The binder covers a patch on the catalytic subunit of molybdopterin synthase where helices, strands and loops bring together a methionine, a tyrosine and two tryptophans among charged side chains. Both the structures and the consequences of each substitution described here were predicted by computation, and none was measured.

Target sequence: MAVTIRLQREDFDAGAEMARLVGGRTDIGAVVTFSGICRDHEDGRGVTAMTLEHYPGMAEDEIARHVAEAQSRWPLQGVTVIHRYGRMTPGDNIVLVVTASAHRDAAFAAAEFLMDFLKTRAPFWKREEHGGAASWVDAKESDDHAARRWTAATSGRGRR

Starting minibinder, 63 residues: NNLIRLEIEVGGRTIRLTGTPSEVVEQQLRLAKQMSPAARPEFMAKQIELFQREYEEYRRRNR

Predicted starting complex, target first:
């Protein structure tokens, strides 16, 4: 199975990455491509830029572990995961997931599995700029919800 | 064996962070939230650098 995992500042070309994954192969029957793109609004506010930071090494390892799990769950011929970091503006690519399989159900399932993981990763955190003002965005909403549950159980010693 | 330990400087004092890699990252982010917005970028750059060094050793121990 062909695997590409890259964390990079530079943009990428989703069509080129898909072509590279499937090029010269005849055992692929389905390819799923997902692109996450920077939007111009968040929480009803205009966004002029966002900046993503990550933990080098750990981020790659966590992505690799989840790709390996997807390989164990579905028959995959190839997987590409590219995640950008640094400053991005509306319309910019953020993340790419490409999955290739003989069967479409496996390609779809693996892509969804990988994107669910990528959307909830604690090692990624972001800042947003709104009309030229920068603000720290604390919300990885899933992380906040999980932490709130554990905090209530720990500090308050509430029984259920 | 599954824990990372690192020491950081905050206000001239040494603080020890201990936990799994994810727990240490969470602790670093929590400390960053306590800092002024102006201080956070430099603080986080240093924390990521310190974590990366310890994480490379963690990876080697857990092969």
């Amino acid at each position: 199975m062909a695997v590409t995992i890259r964390l990079q500042r530079e943009d990428f070309d989703a069509g080129a990455e898909m072509a590279r994954l499937v090029g010269g192969r005849t055992d692929i029957g389905a390819v799923v491509t997902f692109s996450g793109i920077c939007r111009d609004h968040e929480d009803g506010r205009g966004v002029t830029a966002m900046t993503l930071e990550h933990y080098p090494g750990m981020a790659e390892d966590e992505i690799a572990r989840h790709v390996a799990e997807a390989q164990s769950r579905w028959p995959l011929q190839g997987v590409t995961v590219i995640h950008r970091y640094g400053r991005m503006t509306p319309g910019d690519n953020i993340v790419l997931v490409v999955t290739a399989s003989a069967h479409r159900d496996a390609a779809f399932a693996a892509a969804e599995f990988l994107m669910d993981f990528l959307k909830t990763r604690a090692p990624f955190w972001k800042r947003e700029e709104h009309g030229g003002a920068a603000s720290w965005v604390d919300a990885k909403e899933s992380d906040d919800h999980a932490a709130r549950r554990w905090t209530a159980a720990t500090s308050g010693r509430g029984r259920r | 064996n599954n824990l990372i330990r690192l020491e950081i400087e905050v206000g001239g004092r040494t603080i020890r962070l201990t936990g799994t890699p994810s727990e240490v990252v969470e602790q670093q982010l929590r400390l960053a939230k306590q800092m002024s917005p102006a201080a956070r970028p430099e603080f986080m750059a240093k924390q990521i650098e310190l974590f990366q060094r310890e994480y490379e050793e963690y990876r080697r121990r857990n092969r």

In the starting model, two binder helices met the target. The first touched target Tyr55, Met58 and Asp138, while the second ran from target Trp136 and Trp125, past Tyr55, to Asp61. Both chains had a tyrosine at position 55, and substitutions always refer to the binder.

The first mutant, Y55L, replaced the second-helix tyrosine that lay against target Gly57, Met58 and Asp61 and hydrogen-bonded to the aspartate. Predicted binding was far weaker, and the binder could not be placed reliably. Leucine retains hydrophobicity, so the missing ring or hydroxyl probably mattered.

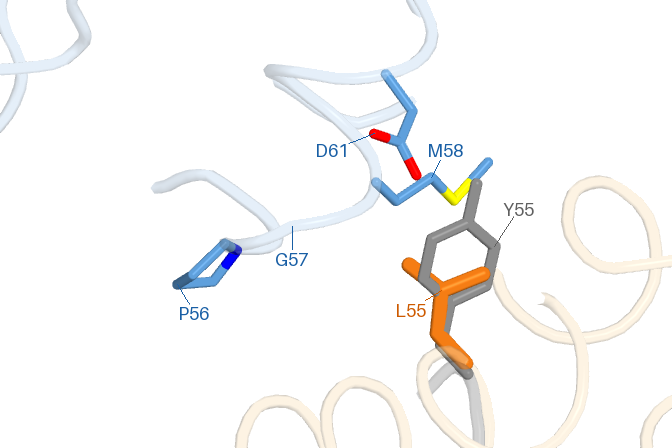
Y55L near target Pro56, Gly57, Met58 and Asp61, overlaid on the earlier pose, with the old side chain gray, the new one orange and target residues blue. These views use one predicted model apiece and draw its polar contacts as dashes; some don't hold up in repeat predictions, and the text doesn't count them.

Y55T put threonine in place of the same tyrosine. Computed binding fell sharply, with no dependable pose. Threonine has a hydroxyl but is presumably too short to carry it to target Asp61.

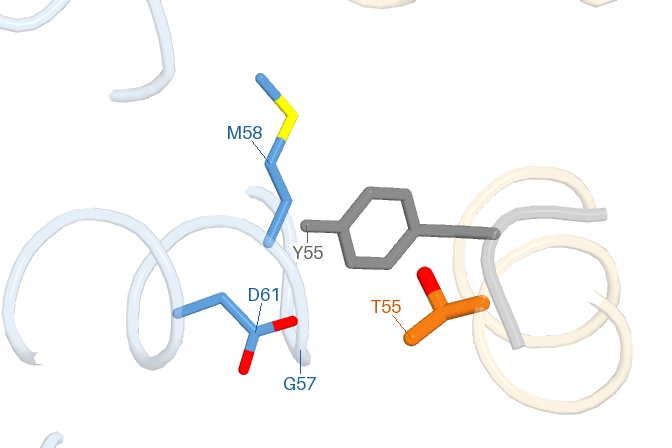
Y55T overlaid on the earlier pose, beside target Gly57, Met58 and Asp61.

L3T altered a binder loop residue that had no consistent contact with the target. Predicted binding was essentially unchanged, and the substitution was not kept. Threonine made no lasting contact either, as suits a position outside the interface.

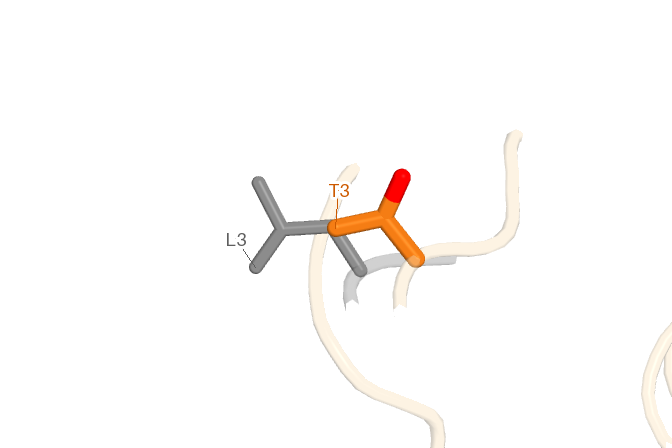
L3T, with no target residue near enough to show.

L29V/Y55H/R59H changed binder Leu29, a first-helix residue without a regular partner, together with Tyr55 and Arg59, which held target Asp61 by a hydrogen bond and a salt bridge, respectively. The combination was predicted to diminish binding greatly, and its placement was uncertain. Histidines, shorter and mostly uncharged, may have served the aspartate poorly, although the three effects could not be separated.

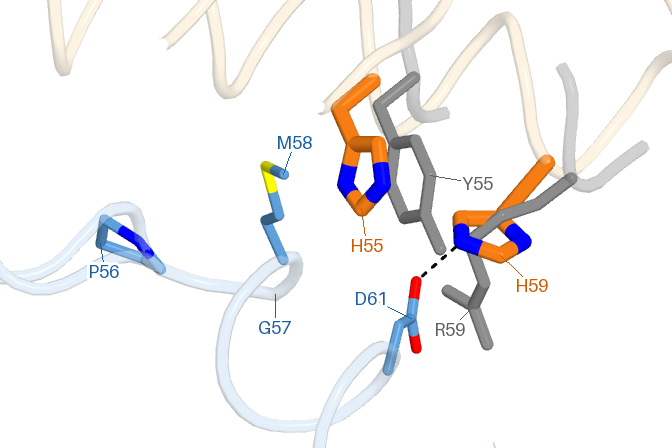
Y55H and R59H with target Pro56, Gly57, Met58 and Asp61.

I48Y/Q52R/R59H affected the second helix, where Ile48 rested on target Tyr55 and Pro56, Gln52 grazed that proline, and Arg59 paired with target Asp61. Computed binding dropped steeply, leaving no trustworthy pose. Crowding by the larger side chains and loss of the salt bridge were both plausible causes.

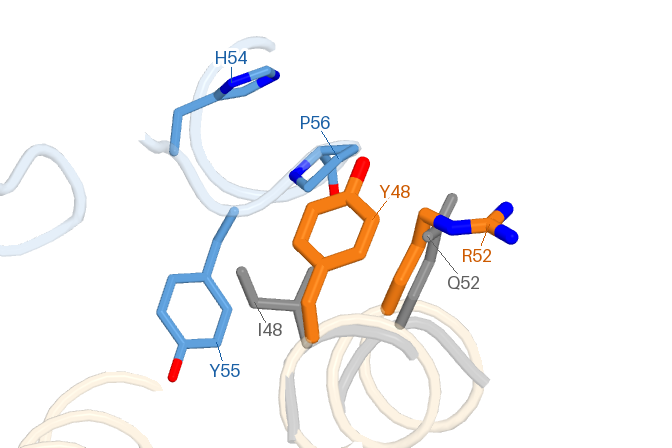
I48Y and Q52R overlaid on the earlier pose, near target His54, Tyr55 and Pro56.

In S22P/Q28M/R40Y, the outgoing serine had brushed target Met58, the glutamine had hydrogen-bonded to target Tyr55, and the arginine had leaned on target Trp136. Predicted binding stayed about level, and the mutant was set aside. In a shifted pose, binder Pro22 still skimmed target Met58, Met28 lay against target Tyr55, and Tyr40 met target Arg127 and Trp136. Binder Val25 and Lys33 gained tryptophan contacts, while Met44 left target Tyr55 and Trp125 for Glu53, so gains and losses may have cancelled.

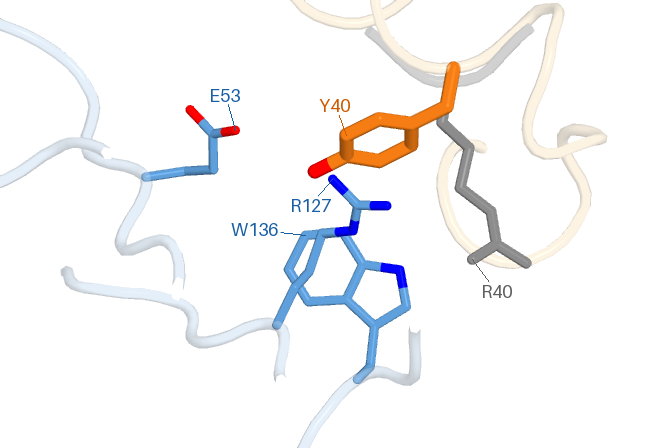
R40Y with target Glu53, Arg127 and Trp136, the old binder overlaid on the new pose.

E26L/F51L/R59S replaced a glutamate in marginal contact with target Ala147, a phenylalanine seated against target Tyr55 and Met58, and the arginine paired with target Asp61. Together they were expected to hurt binding, and no clear pose emerged. Losing either the aromatic packing or the charge pair could have contributed.

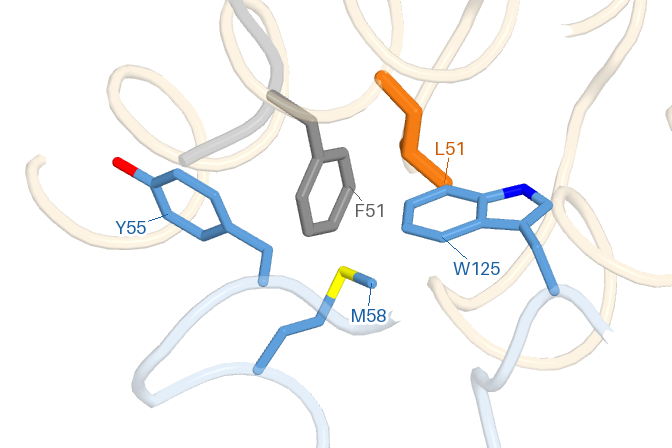
F51L with target Tyr55, Met58 and Trp125.

P21M exchanged the first-helix proline that sat against target Met58. Predicted binding was much weaker, and the new contacts could not be assigned. The compact, rigid proline may both shape this part of the helix and fit where a long methionine cannot.

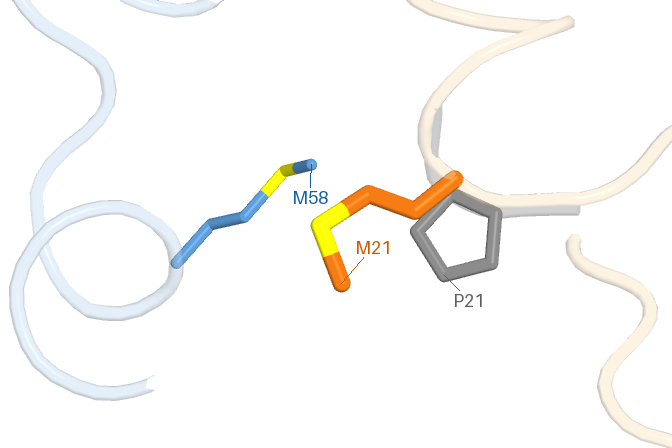
P21M overlaid on the earlier pose, next to target Met58.

Q28R replaced the glutamine hydrogen-bonded to target Tyr55. Computed binding went down, and the pose became uncertain. A long, charged side chain was perhaps hard to accommodate beside the target's aromatic rings here.

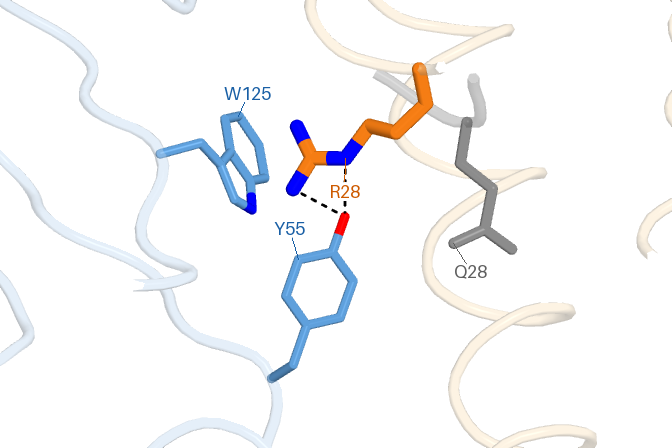
Q28R with target Tyr55 and Trp125.

F51L alone removed the binder ring that touched target Tyr55 and Met58. It was predicted to diminish binding, again without a reliable placement. Leucine probably covered these residues less fully, and this substitution could have sufficed for the decline of E26L/F51L/R59S.

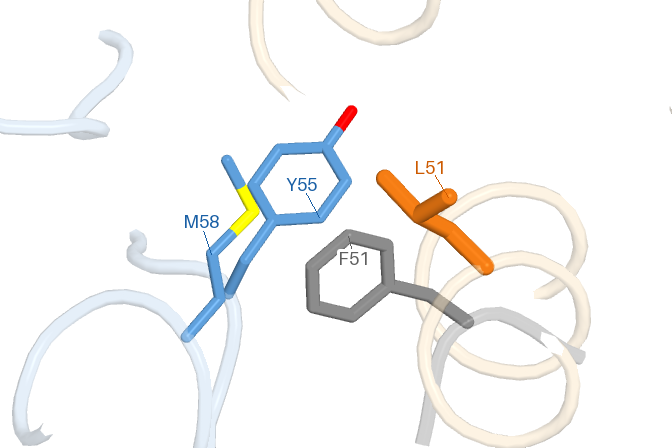
F51L with target Tyr55 and Met58.

E26Y/Q28R/Y55R changed the glutamate near target Ala147 and the binder's hydrogen-bonding partners for target Tyr55 and Asp61. Predicted binding was far weaker, with no settled pose. Q28R had been unfavorable alone, as had other replacements of binder Tyr55, so both likely contributed.

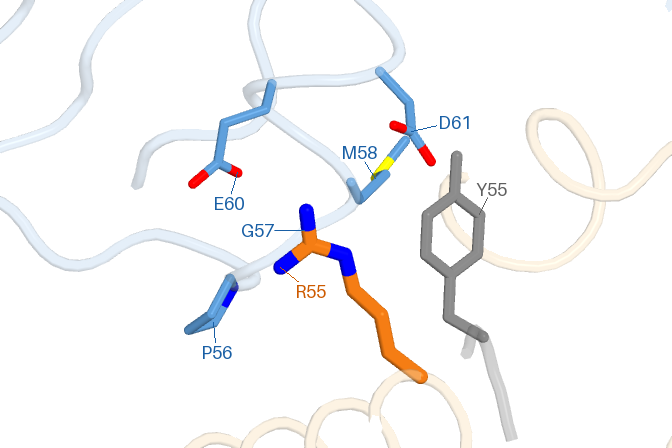
Y55R with target Pro56, Gly57, Met58, Glu60 and Asp61.

S22M/R40K/P41E, also made from the starting design, replaced the serine grazing target Met58, the arginine on target Trp136 and a second-helix proline without stable contacts. Computed binding went up, making this the best design so far. Binder Met22 packed against target Met58 and Glu62, and Lys40 kept the tryptophan contact while forming a salt bridge to target Asp138. Binder Glu41 paired with target Arg127 and hydrogen-bonded to target Trp136. Among other adjustments, target Tyr55 gained a hydrogen bond from binder Gln47 and lost contact with binder Met44. Added packing and complementary charges probably helped, but no single substitution could be credited.

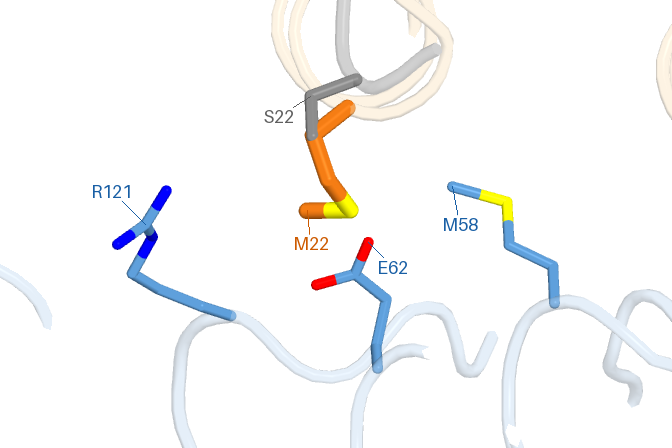
S22M with target Met58, Glu62 and Arg121.

On this background, L29F/Q47E/Y55E altered a leucine now touching target Trp125, a glutamine contacting target Tyr55 and Trp125, and the tyrosine on target Met58 and Asp61. The set was expected to hurt binding severely and gave no credible pose. Repulsion between binder Glu55 and target Asp61 was one possible cause, alongside loss of the ring.

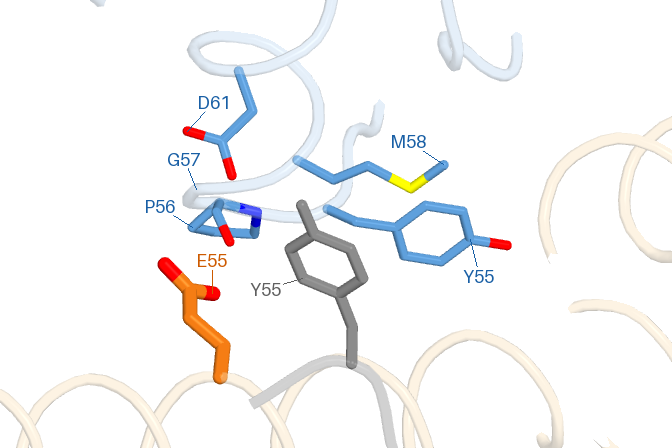
Y55E overlaid on the earlier pose, near target Tyr55, Pro56, Gly57, Met58 and Asp61.

Q28L replaced the glutamine that hydrogen-bonded to target Tyr55 and by now also touched target Trp125. It was predicted to boost binding and was carried forward. Binder Leu28 gave up the hydrogen bond but stayed against the tryptophan, suggesting that a compact nonpolar side chain suited this aromatic surface. That reading agreed with the decline for arginine, while methionine had been tried only within a combination that made little difference.

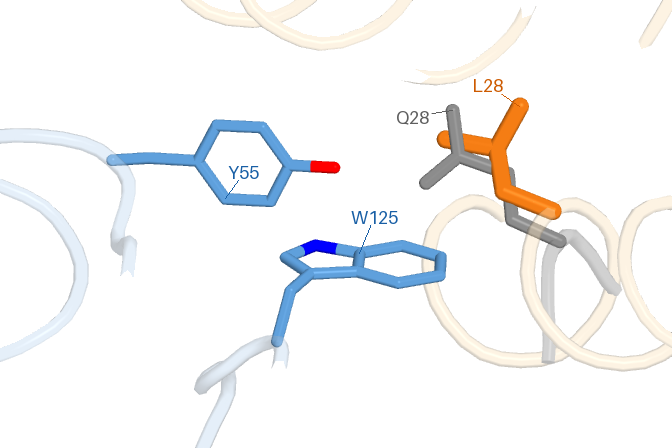
Q28L with target Tyr55 and Trp125.

Y55K was then introduced at the binder tyrosine, which still rested on target Met58 and bonded to target Asp61. Computed binding fell greatly, and the binder had no well-defined position. Lysine could in principle pair with aspartate, but charge apparently did not replace a rigid ring bearing a hydroxyl.

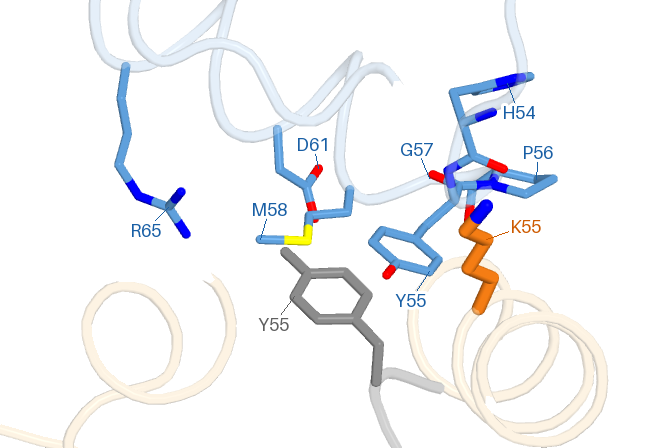
Y55K overlaid on the earlier pose, with target residues including Tyr55, Met58, Asp61 and Arg65.

L29R changed the first-helix leucine lying against target Trp125 in the best design so far. Predicted binding was much stronger, and the substitution was kept. Binder Arg29 preserved that contact and added hydrogen bonds to the backbone of target Arg121 and Ala122. Its aliphatic stem probably did the work of leucine, while its guanidinium group reached carbonyl oxygens that a nonpolar side chain could not satisfy.

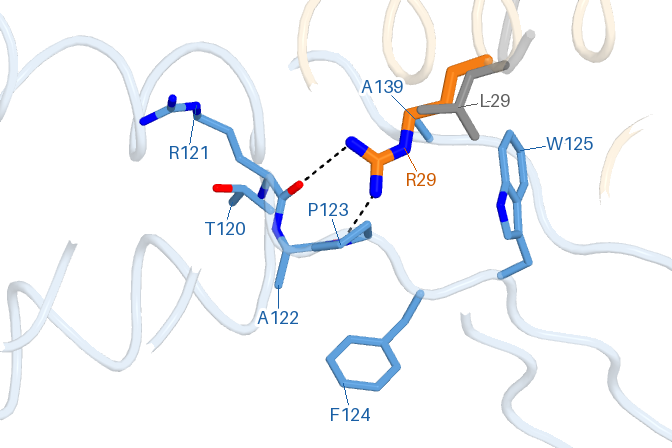
L29R with target Thr120 through Trp125 and Ala139.

The best design overall carried S22M/Q28L/L29R/R40K/P41E, with a confidently modelled interface and far stronger predicted binding than the start.

Final sequence: NNLIRLEIEVGGRTIRLTGTPMEVVEQLRRLAKQMSPAAKEEFMAKQIELFQREYEEYRRRNR

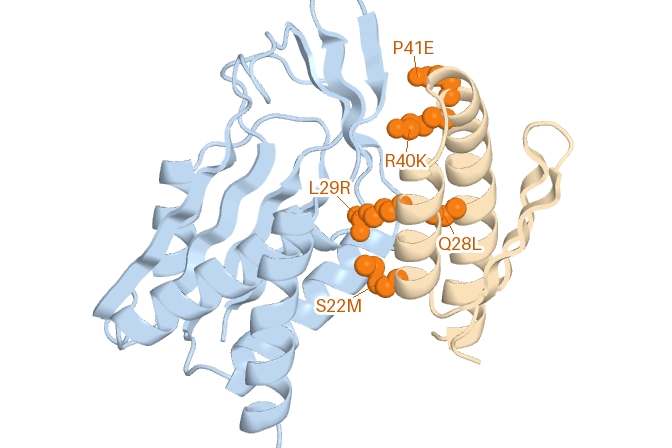
The final complex, with the target pale blue, the binder pale orange and side chains that differ from the start as orange spheres.

Taken together, the predictions favored a binder that surrounded target Met58 with Pro21, Met22, Val25, Phe51 and Tyr55, and engaged target Asp61 through that tyrosine's hydroxyl and Arg59, although the arginine was never changed alone. Against target Trp125, they favored nonpolar leucine at binder position 28 and, at 29, an arginine able to reach the target backbone. Binder Lys40 and Glu41 complemented target Asp138 and Arg127, with a predicted benefit seen only jointly with Met22. The changes to avoid were methionine for binder Pro21, arginine at 28, leucine for Phe51 and, most consistently, replacement of binder Tyr55, since every mutant lacking it had far weaker predicted binding.